# Designing a minibinder for a bacterial DUF721 domain-containing protein

The target is a DUF721 domain-containing protein from bacteria.

Target sequence: MARSEPKSLESLLPRVLARLAGESGKGHALAPVWEAVVGPHLARHTTPQALHGTTLVVAVTGAQWAQSLESEAASLCEQLNARLGPDTVKSLSFTFQVARR

Starting binder: MSEKERRERRIRELKRELEEEKRLREEIKRMIRERERRLREVGGGEEGERLKEDIRRLKRKLNLSKIAIQMLQQMIEDLEAEQ

The two are predicted to dock like this:
């Protein structure tokens, strides 16, 4: 049962982003929340691309990165949902990008 | 610019990122130690439970920082091996 509106405008922005990403499937809208969770340096090398239902697809530039992040997936989902609202992201899926330079 | 010069610039950039993340790691460790000390002083109650939650949150951030450091170190090693 809803009892009251959120009291902080700061807490409203991530939930708006979650709704927009969920309706569009475009995970890039979640990039600010992703960076807040993983930190600036992991975020430089990982990119939320899509939100398919409750699966967040994240592009990474190396298979060993994905292995380490997959072991943390449950914790990452929990931290994302603390900002986005409960049950917004239930799983992570990683796609691999080869750096071309 | 040559391929060698581009690789060397990339290594310098990654080393800068690595040092920045190491500083973040140490800040997180300090924040954990402060909360652990305060938790020992207060023991339990509502403040104790808030401190435990903060410590859990900070330990999760610390683990992600360790992953970032390992990743940056591997990228640097890979590029240096190509020289």
């Amino acid at each position: 049962m809803a009892r009251s509106e959120p009291k902080s405008l700061e807490s409203l922005l991530p939930r708006v982003l979650a709704r927009l990403a969920g309706e569009s499937g475009k995970g890039h809208a979640l990039a600010p929340v992703w960076e807040a969770v993983v930190g600036p340096h992991l975020a430089r090398h990982t990119t939320p691309q899509a939100l398919h239902g409750t699966t967040l697809v994240v592009a990474v530039t190396g298979a060993q990165w994905a292995q380490s992040l997959e072991s943390e997936a449950a914790s990452l989902c929990e931290q994302l949902n603390a900002r986005l609202g409960p049950d917004t992201v239930k799983s992570l899926s990683f796609t691999f990008q080869v750096a071309r330079r | 610019m040559s391929e060698k010069e581009r690789r060397e610039r990339r290594i310098r950039e990654l080393k800068r990122e690595l040092e920045e993340e190491k500083r973040l790691r140490e800040e997180i460790k300090r924040m954990i130690r402060e909360r652990e000390r305060r938790l020992r002083e207060v023991g339990g109650g509502e403040e104790g439970e808030r401190l435990k939650e903060d410590i859990r949150r900070l330990k999760r951030k610390l683990n992600l920082s360790k992953i970032a450091i390992q990743m940056l170190q591997q990228m640097i090693e890979d590029l240096e091996a190509e020289q």

Every structure and binding effect described here is predicted by computation, not measured.

## The binder's second helix and its partner helix

What happens when the binder's arginine 56, in its second helix, changes to lysine? Predicted binding is about the same, and the starting design remains the incumbent, the best so far. Neither side chain makes steady contact with the target, so exchanging one positive charge for another probably matters little here.

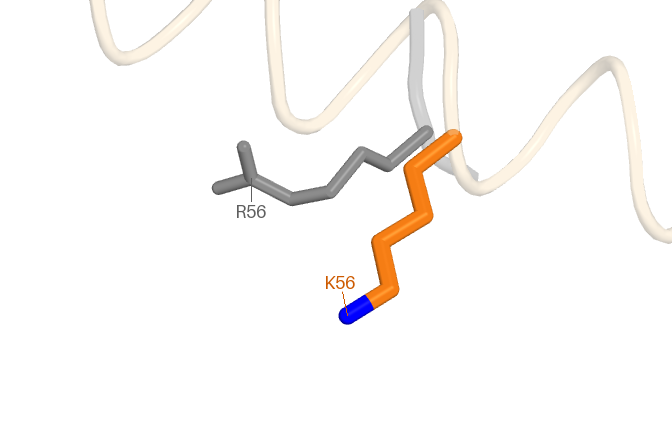
Arginine 56 to lysine, with the old side chain gray and the new one orange; target residues, blue in these close-ups, are too distant to appear. The close-ups each come from a single predicted structure, whose polar contacts are dashed; the discussion ignores those that don't recur across predictions.

How does the binder fare with glutamate 17 to arginine, leucine 64 to arginine, methionine 71 to glutamine and leucine 72 to serine together? It is a far poorer predicted binder, with no reliable placement on the target. In the incumbent, Glu17 forms a salt bridge with the target's Arg44, Leu64 rests on the target's Leu42 and Leu76, and Met71 meets its Leu42 and Trp65. Reversing that charge and making nonpolar contacts polar could each do harm.

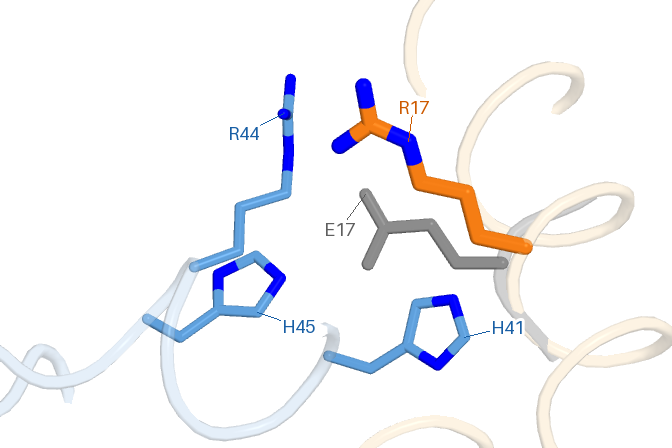
Glutamate 17 to arginine, overlaid on the earlier pose beside the target's His41, Arg44 and His45.

What about arginine 60 to leucine alone? This gives a better predicted binder, which becomes the incumbent. Arginine packed only against the target's Gln79, whereas leucine also lies against its Glu72, Ser75 and Leu76. The binder's Leu64 gains contact with the target's Val38 too. A compact nonpolar side chain seems to suit this helical surface, where even polar residues offer carbon atoms to pack against.

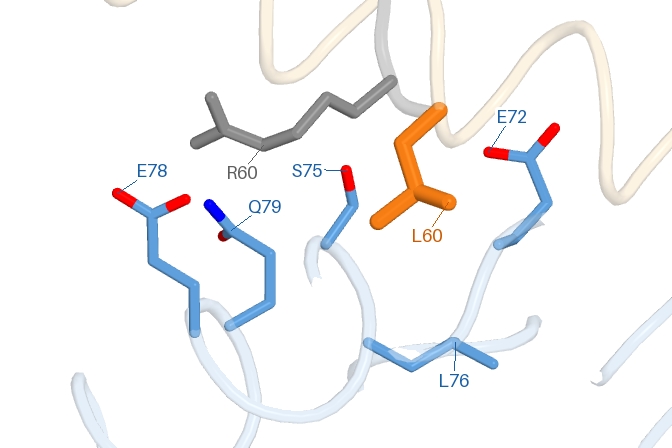
Arginine 60 to leucine, with the target's Glu72, Ser75, Leu76 and Gln79.

## Around the target's His45 and Trp65

Where does leucine 72 to methionine lead? The variant is a poorer predicted binder and is set aside. Leucine only grazes the target's His41 and His45, while methionine settles against His41. The contacts do not explain the decline, but they show that an added contact need not be a gain.

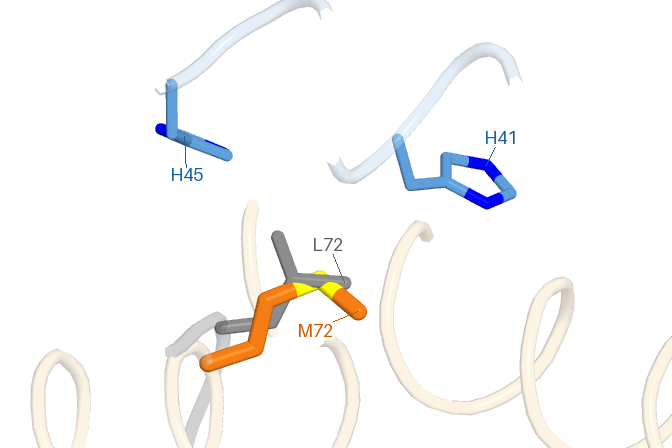
Leucine 72 to methionine, near the target's His41 and His45.

What comes of pairing glutamine 70 to arginine with methionine 71 to asparagine? Again the result is a poorer predicted binder. Arg70 loses glutamine's packing on the target's Trp65. Asn71 keeps methionine's contact with Trp65 but trades the target's Leu42 and His45 for its Gln64 and a hydrogen bond to its Ser68. The binder's Ala68 and Gln74 lose contacts as well. Lost packing may outweigh the new bond, though neither replacement can be blamed alone.

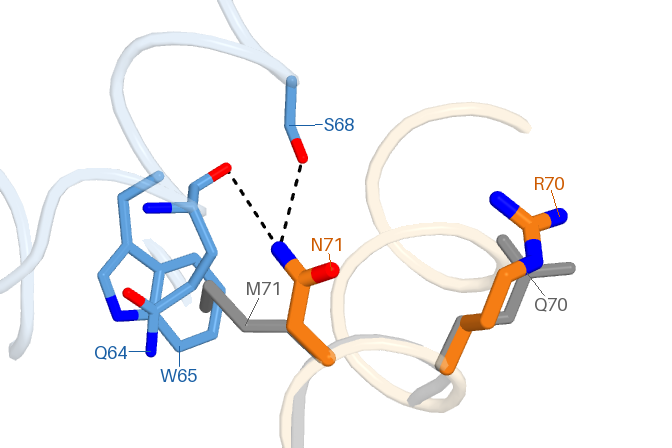
Glutamine 70 to arginine and methionine 71 to asparagine, with the old binder overlaid on the new pose near the target's Gln64, Trp65 and Ser68.

And methionine 75 to serine? This single replacement makes a much poorer predicted binder. Methionine lies against the target's His45, while serine has no lasting target contact. The position apparently needs the reach and nonpolar surface that a short hydroxyl side chain lacks.

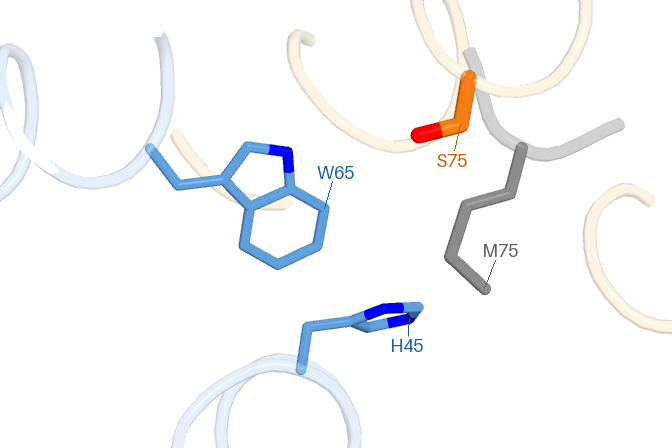
Methionine 75 to serine, beside the target's His45 and Trp65.

## The faces toward the target's His41 and Leu42

What is the effect of glutamate 21 to isoleucine, glutamate 53 to leucine, glutamine 70 to glutamate and leucine 72 to isoleucine? Together they yield a far poorer predicted binder, whose position on the target is uncertain. Isoleucine cannot make the hydrogen bond from Glu21, in the first helix, to the target's His41, and Glu70 puts a charge where glutamine met the target's Trp65. Either could contribute; the binder's Glu53 and Leu72 had little or no contact to lose.

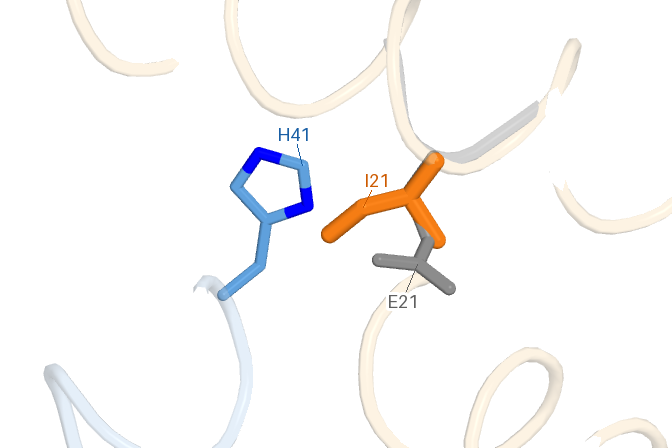
Glutamate 21 to isoleucine, superimposed on the earlier pose by the target's His41.

Suppose only the first helix changes, with glutamate 17 to lysine and glutamate 21 to alanine? The design is a much poorer predicted binder, and no dependable complex emerges. Glu17 pairs with the target's Arg44 and hydrogen-bonds to its His45, while Glu21 bonds to its His41. Lysine would face a like charge and alanine offers no bonding group, so at least one of these glutamates appears important.

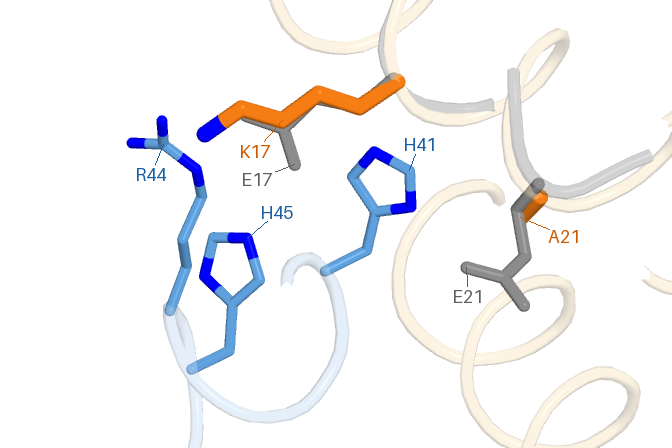
Glutamate 17 to lysine and glutamate 21 to alanine, placed on the earlier pose with the target's His41, Arg44 and His45.

How does a round with glutamate 17 to glutamine, leucine 64 to phenylalanine, isoleucine 67 to tyrosine and methionine 71 to phenylalanine turn out? It produces a far poorer predicted binder without a credible pose. Glutamine removes the charge that paired with the target's Arg44. The rings may also crowd the interface, where Leu64 meets the target's Val38, Leu42 and Leu76, Ile67 its Ser68 and Leu69, and Met71 its Trp65.

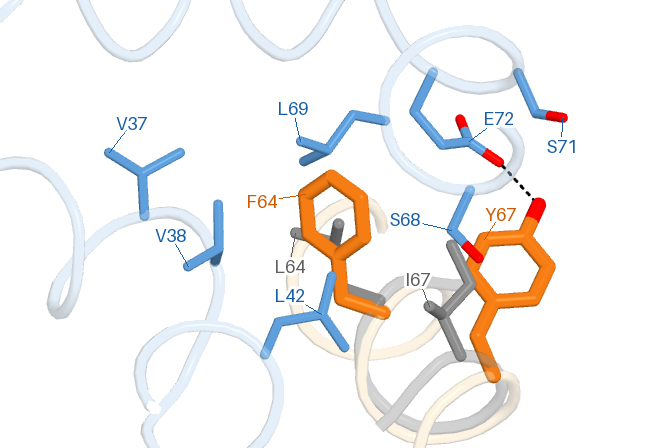
Leucine 64 to phenylalanine and isoleucine 67 to tyrosine, among the target's Val38, Leu42, Ser68 and Leu69.

What follows from lysine 61 to alanine with alanine 68 to glycine? A far poorer predicted binder results, again with no trustworthy placement. Lys61 only brushes the target's Ala36 and Val37, while Ala68 packs on its Leu42. Glycine removes that methyl group and tends to destabilize helices, a plausible cause that this pair cannot isolate.

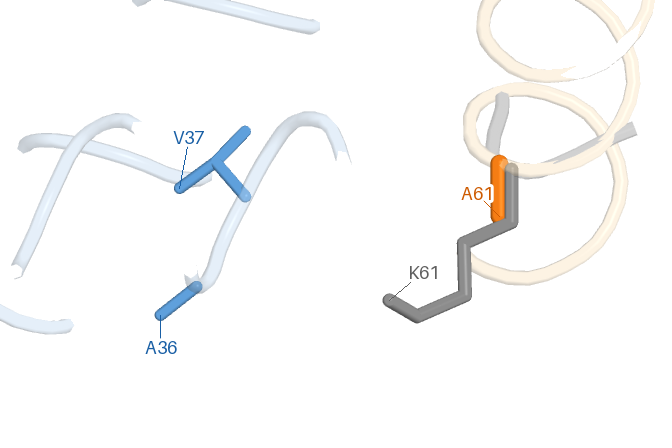
Lysine 61 to alanine, laid over the earlier pose near the target's Ala36 and Val37.

What do glutamate 20 to methionine, glutamate 21 to serine, arginine 56 to lysine and leucine 64 to tyrosine do together? They make a much poorer predicted binder that cannot be placed with confidence. Both glutamates hydrogen-bonded to the target's His41, and tyrosine brings bulk and a hydroxyl to leucine's nonpolar site. Arg56 forms a salt bridge with the target's Glu78 in this incumbent, but lysine keeps the charge, making it a less likely cause.

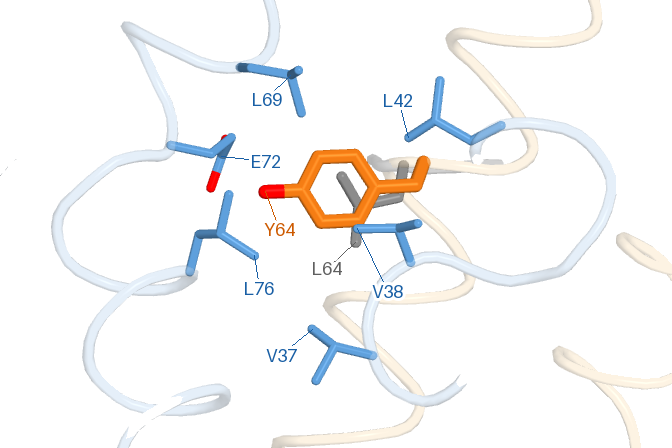
Leucine 64 to tyrosine, with the target's Val38, Leu42 and Leu76.

And leucine 14 to tyrosine, glutamate 21 to aspartate, arginine 56 to isoleucine and methionine 71 to leucine? This too is a far poorer predicted binder, with an unresolved pose. Aspartate may fall short of the target's His41, isoleucine cannot pair with its Glu78, and branched leucine may fit differently against its Leu42, His45 and Trp65. The binder's Leu14 had scarcely any contact. These effects cannot be separated.

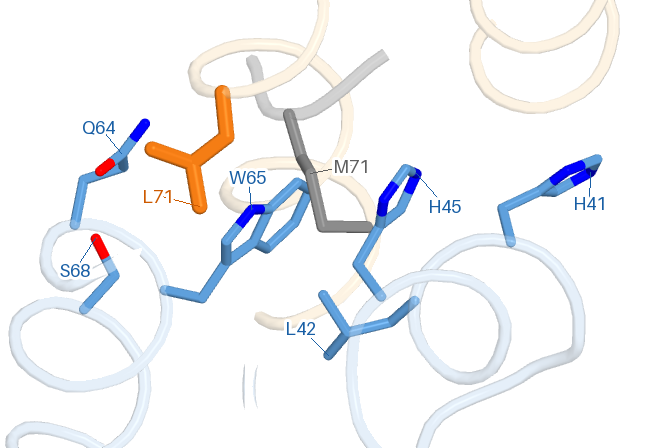
Methionine 71 to leucine, near the target's Leu42, His45 and Trp65.

## From the target's Trp65 to its Glu78

What happens when alanine 68 to threonine accompanies methionine 71 to asparagine? The pair gives a better predicted binder and joins Leu60 in the incumbent. Thr68 packs on the target's Trp65, where alanine touched its Leu42. Asn71 again meets the target's Gln64 and Trp65 and hydrogen-bonds to its Ser68. The binder's Leu72 now reaches Trp65, while its Gln70 and Gln74 lose that contact. Since Asn71 also appeared in a poorer variant with Arg70, the company it keeps seems to matter.

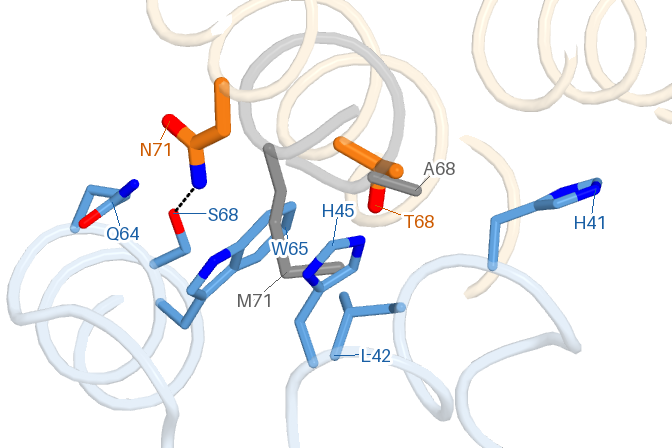
Alanine 68 to threonine and methionine 71 to asparagine, with the target's Leu42, Gln64, Trp65 and Ser68.

What if threonine 68 to alanine and asparagine 71 to methionine are combined with glutamate 17 to methionine and glutamate 21 to methionine? The outcome is a far poorer predicted binder with no convincing pose. Ala68 and Met71 were tolerated before, so suspicion falls mainly on the first helix, where methionines cannot reproduce the polar bonds to the target's His41, Arg44 and His45.

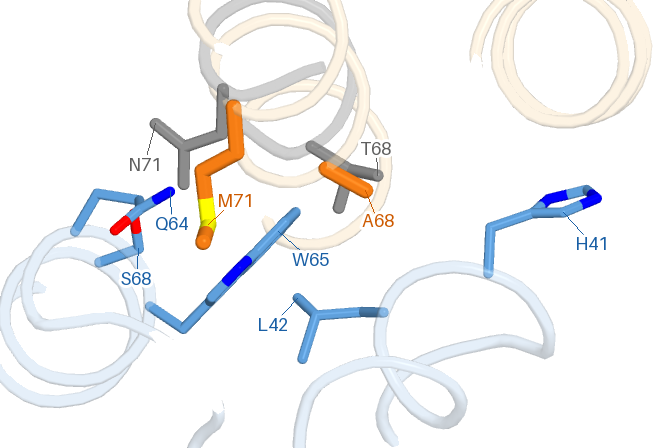
Threonine 68 to alanine and asparagine 71 to methionine, overlaid on the earlier pose by the target's Gln64, Trp65 and Ser68.

How does arginine 56 to lysine fare alone in this incumbent? It is an equally good predicted binder, or nearly so, and is not kept. Arginine here hardly touches the target's Glu78 and Gln79, whereas lysine forms a salt bridge with Glu78. The binder's Leu24 gains contact with the target's Pro40, but its Asn63 loses a hydrogen bond to the target's Glu72, so the changes may cancel.

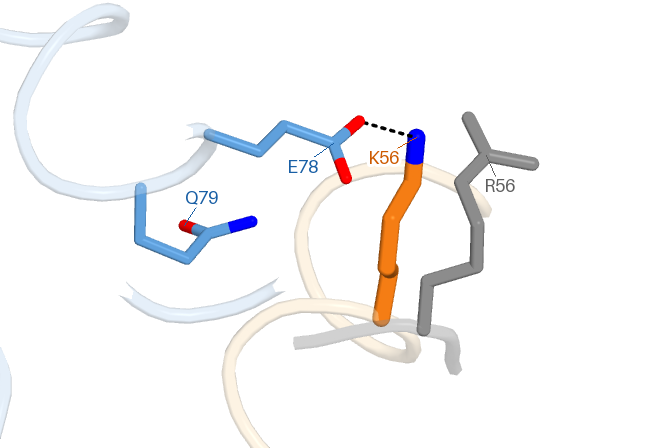
Arginine 56 to lysine, beside the target's Glu78 and Gln79.

What about arginine 56 to lysine together with arginine 23 to glutamate, lysine 52 to arginine and leucine 72 to tyrosine? This is a better predicted binder, and all four replacements are carried forward. Leu72 packed only on the target's Trp65; tyrosine also lies against its His41 and His45 and hydrogen-bonds to His45, which loses its bond to the binder's Glu17. Lys56 again pairs with the target's Glu78, and binder positions 23 and 52 stay without steady contact. Tyrosine's ring and hydroxyl are the likeliest source of the gain, though it is not tested alone.

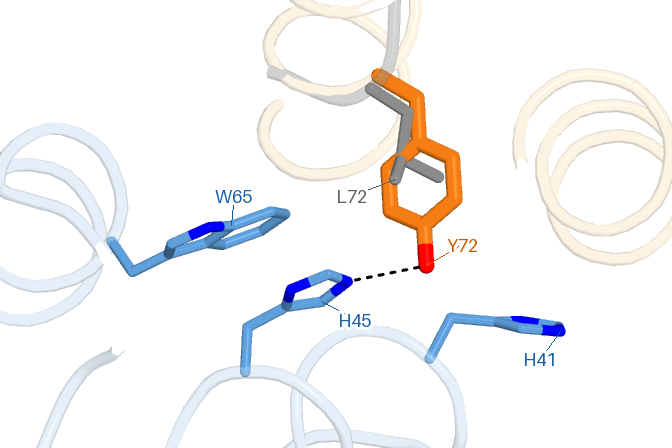
Leucine 72 to tyrosine, among the target's His41, His45 and Trp65.

Where do glutamate 21 to aspartate, glutamate 53 to alanine, lysine 61 to phenylalanine and asparagine 71 to histidine take the design? It becomes a much poorer predicted binder, modelled in a different pose. Hydrogen bonds from Glu21, Lys61 and Asn71 to the target's His41, Ala36 backbone and Ser68, respectively, disappear. Instead, Asp21 pairs with the target's Arg19 and Phe61 rests on its Leu13 and Val16. Removing Glu53's like-charge encounter with the target's Glu78 evidently does not compensate.

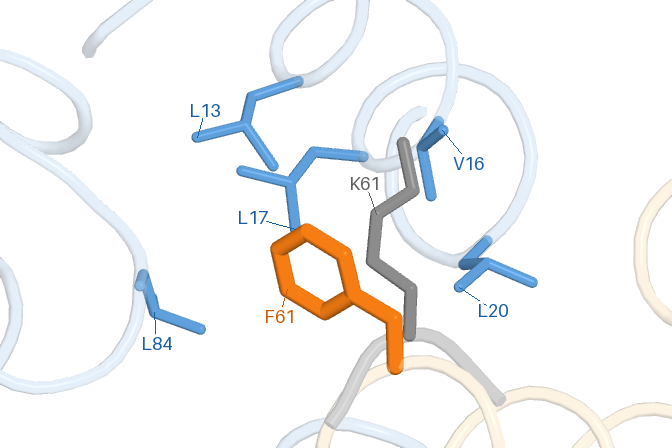
Lysine 61 to phenylalanine, with the old binder overlaid on the new pose near the target's Leu13 and Val16.

What results from glutamate 21 to methionine, lysine 56 to arginine, asparagine 71 to methionine and tyrosine 72 to leucine? The variant is a far poorer predicted binder, and the incumbent stands. Met21 still touches the target's His41 and Met71 its Gln64 and Trp65, but the hydrogen bonds to its His41 and Ser68 from these positions are gone. Leu72 gives up tyrosine's packing and hydrogen bond, while Arg56 keeps the salt bridge to the target's Glu78. The combined loss of bonds and packing probably accounts for the drop.

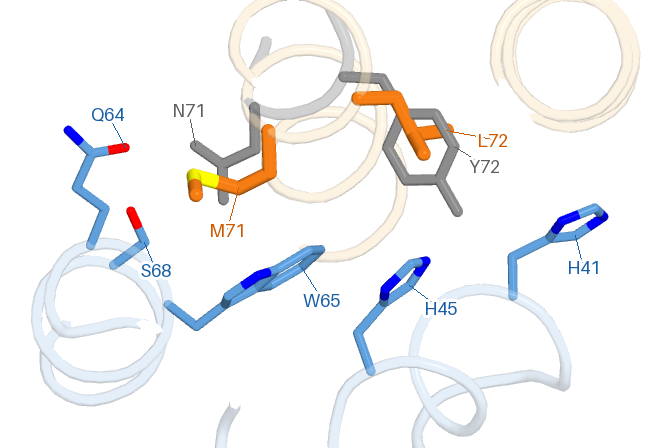
Asparagine 71 to methionine and tyrosine 72 to leucine, with the target's His41, His45, Gln64, Trp65 and Ser68.

## The interface as a whole

The best design carries Glu23, Arg52, Lys56, Leu60, Thr68, Asn71 and Tyr72. It is a far better predicted binder than the start, with a confidently modelled interface.

Its sequence: MSEKERRERRIRELKRELEEEKELREEIKRMIRERERRLREVGGGEEGERLREDIKRLKLKLNLSKITIQNYQQMIEDLEAEQ

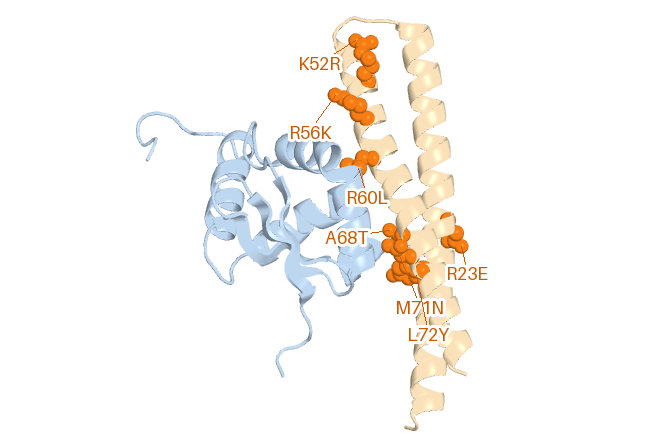
The whole final complex, with the target pale blue, the binder pale orange and side chains that differ from the start as orange spheres.

On the binder's first helix, the predictions favor glutamates at 17, 20 and 21, facing the target's Arg44 and His41. Every variant that replaces one fares far worse, although always with other changes.

On the second helix, they favor leucine at 60 against the target's Glu72 to Gln79 stretch and a long nonpolar side chain such as methionine at 75, both supported by single replacements. Grouped replacements point to leucine at 64 by the target's Val38 and Leu42, and to Thr68, Asn71 and Tyr72 around its Trp65, with hydrogen bonds to its Ser68 and His45. Binder position 56 accepts lysine or arginine opposite the target's Glu78.

The predictions argue against serine at binder position 75 and methionine at 72. Less certainly, they discourage positive charge at 17, charged or aromatic residues at 64, and stripping positions 61 and 68 down to alanine and glycine.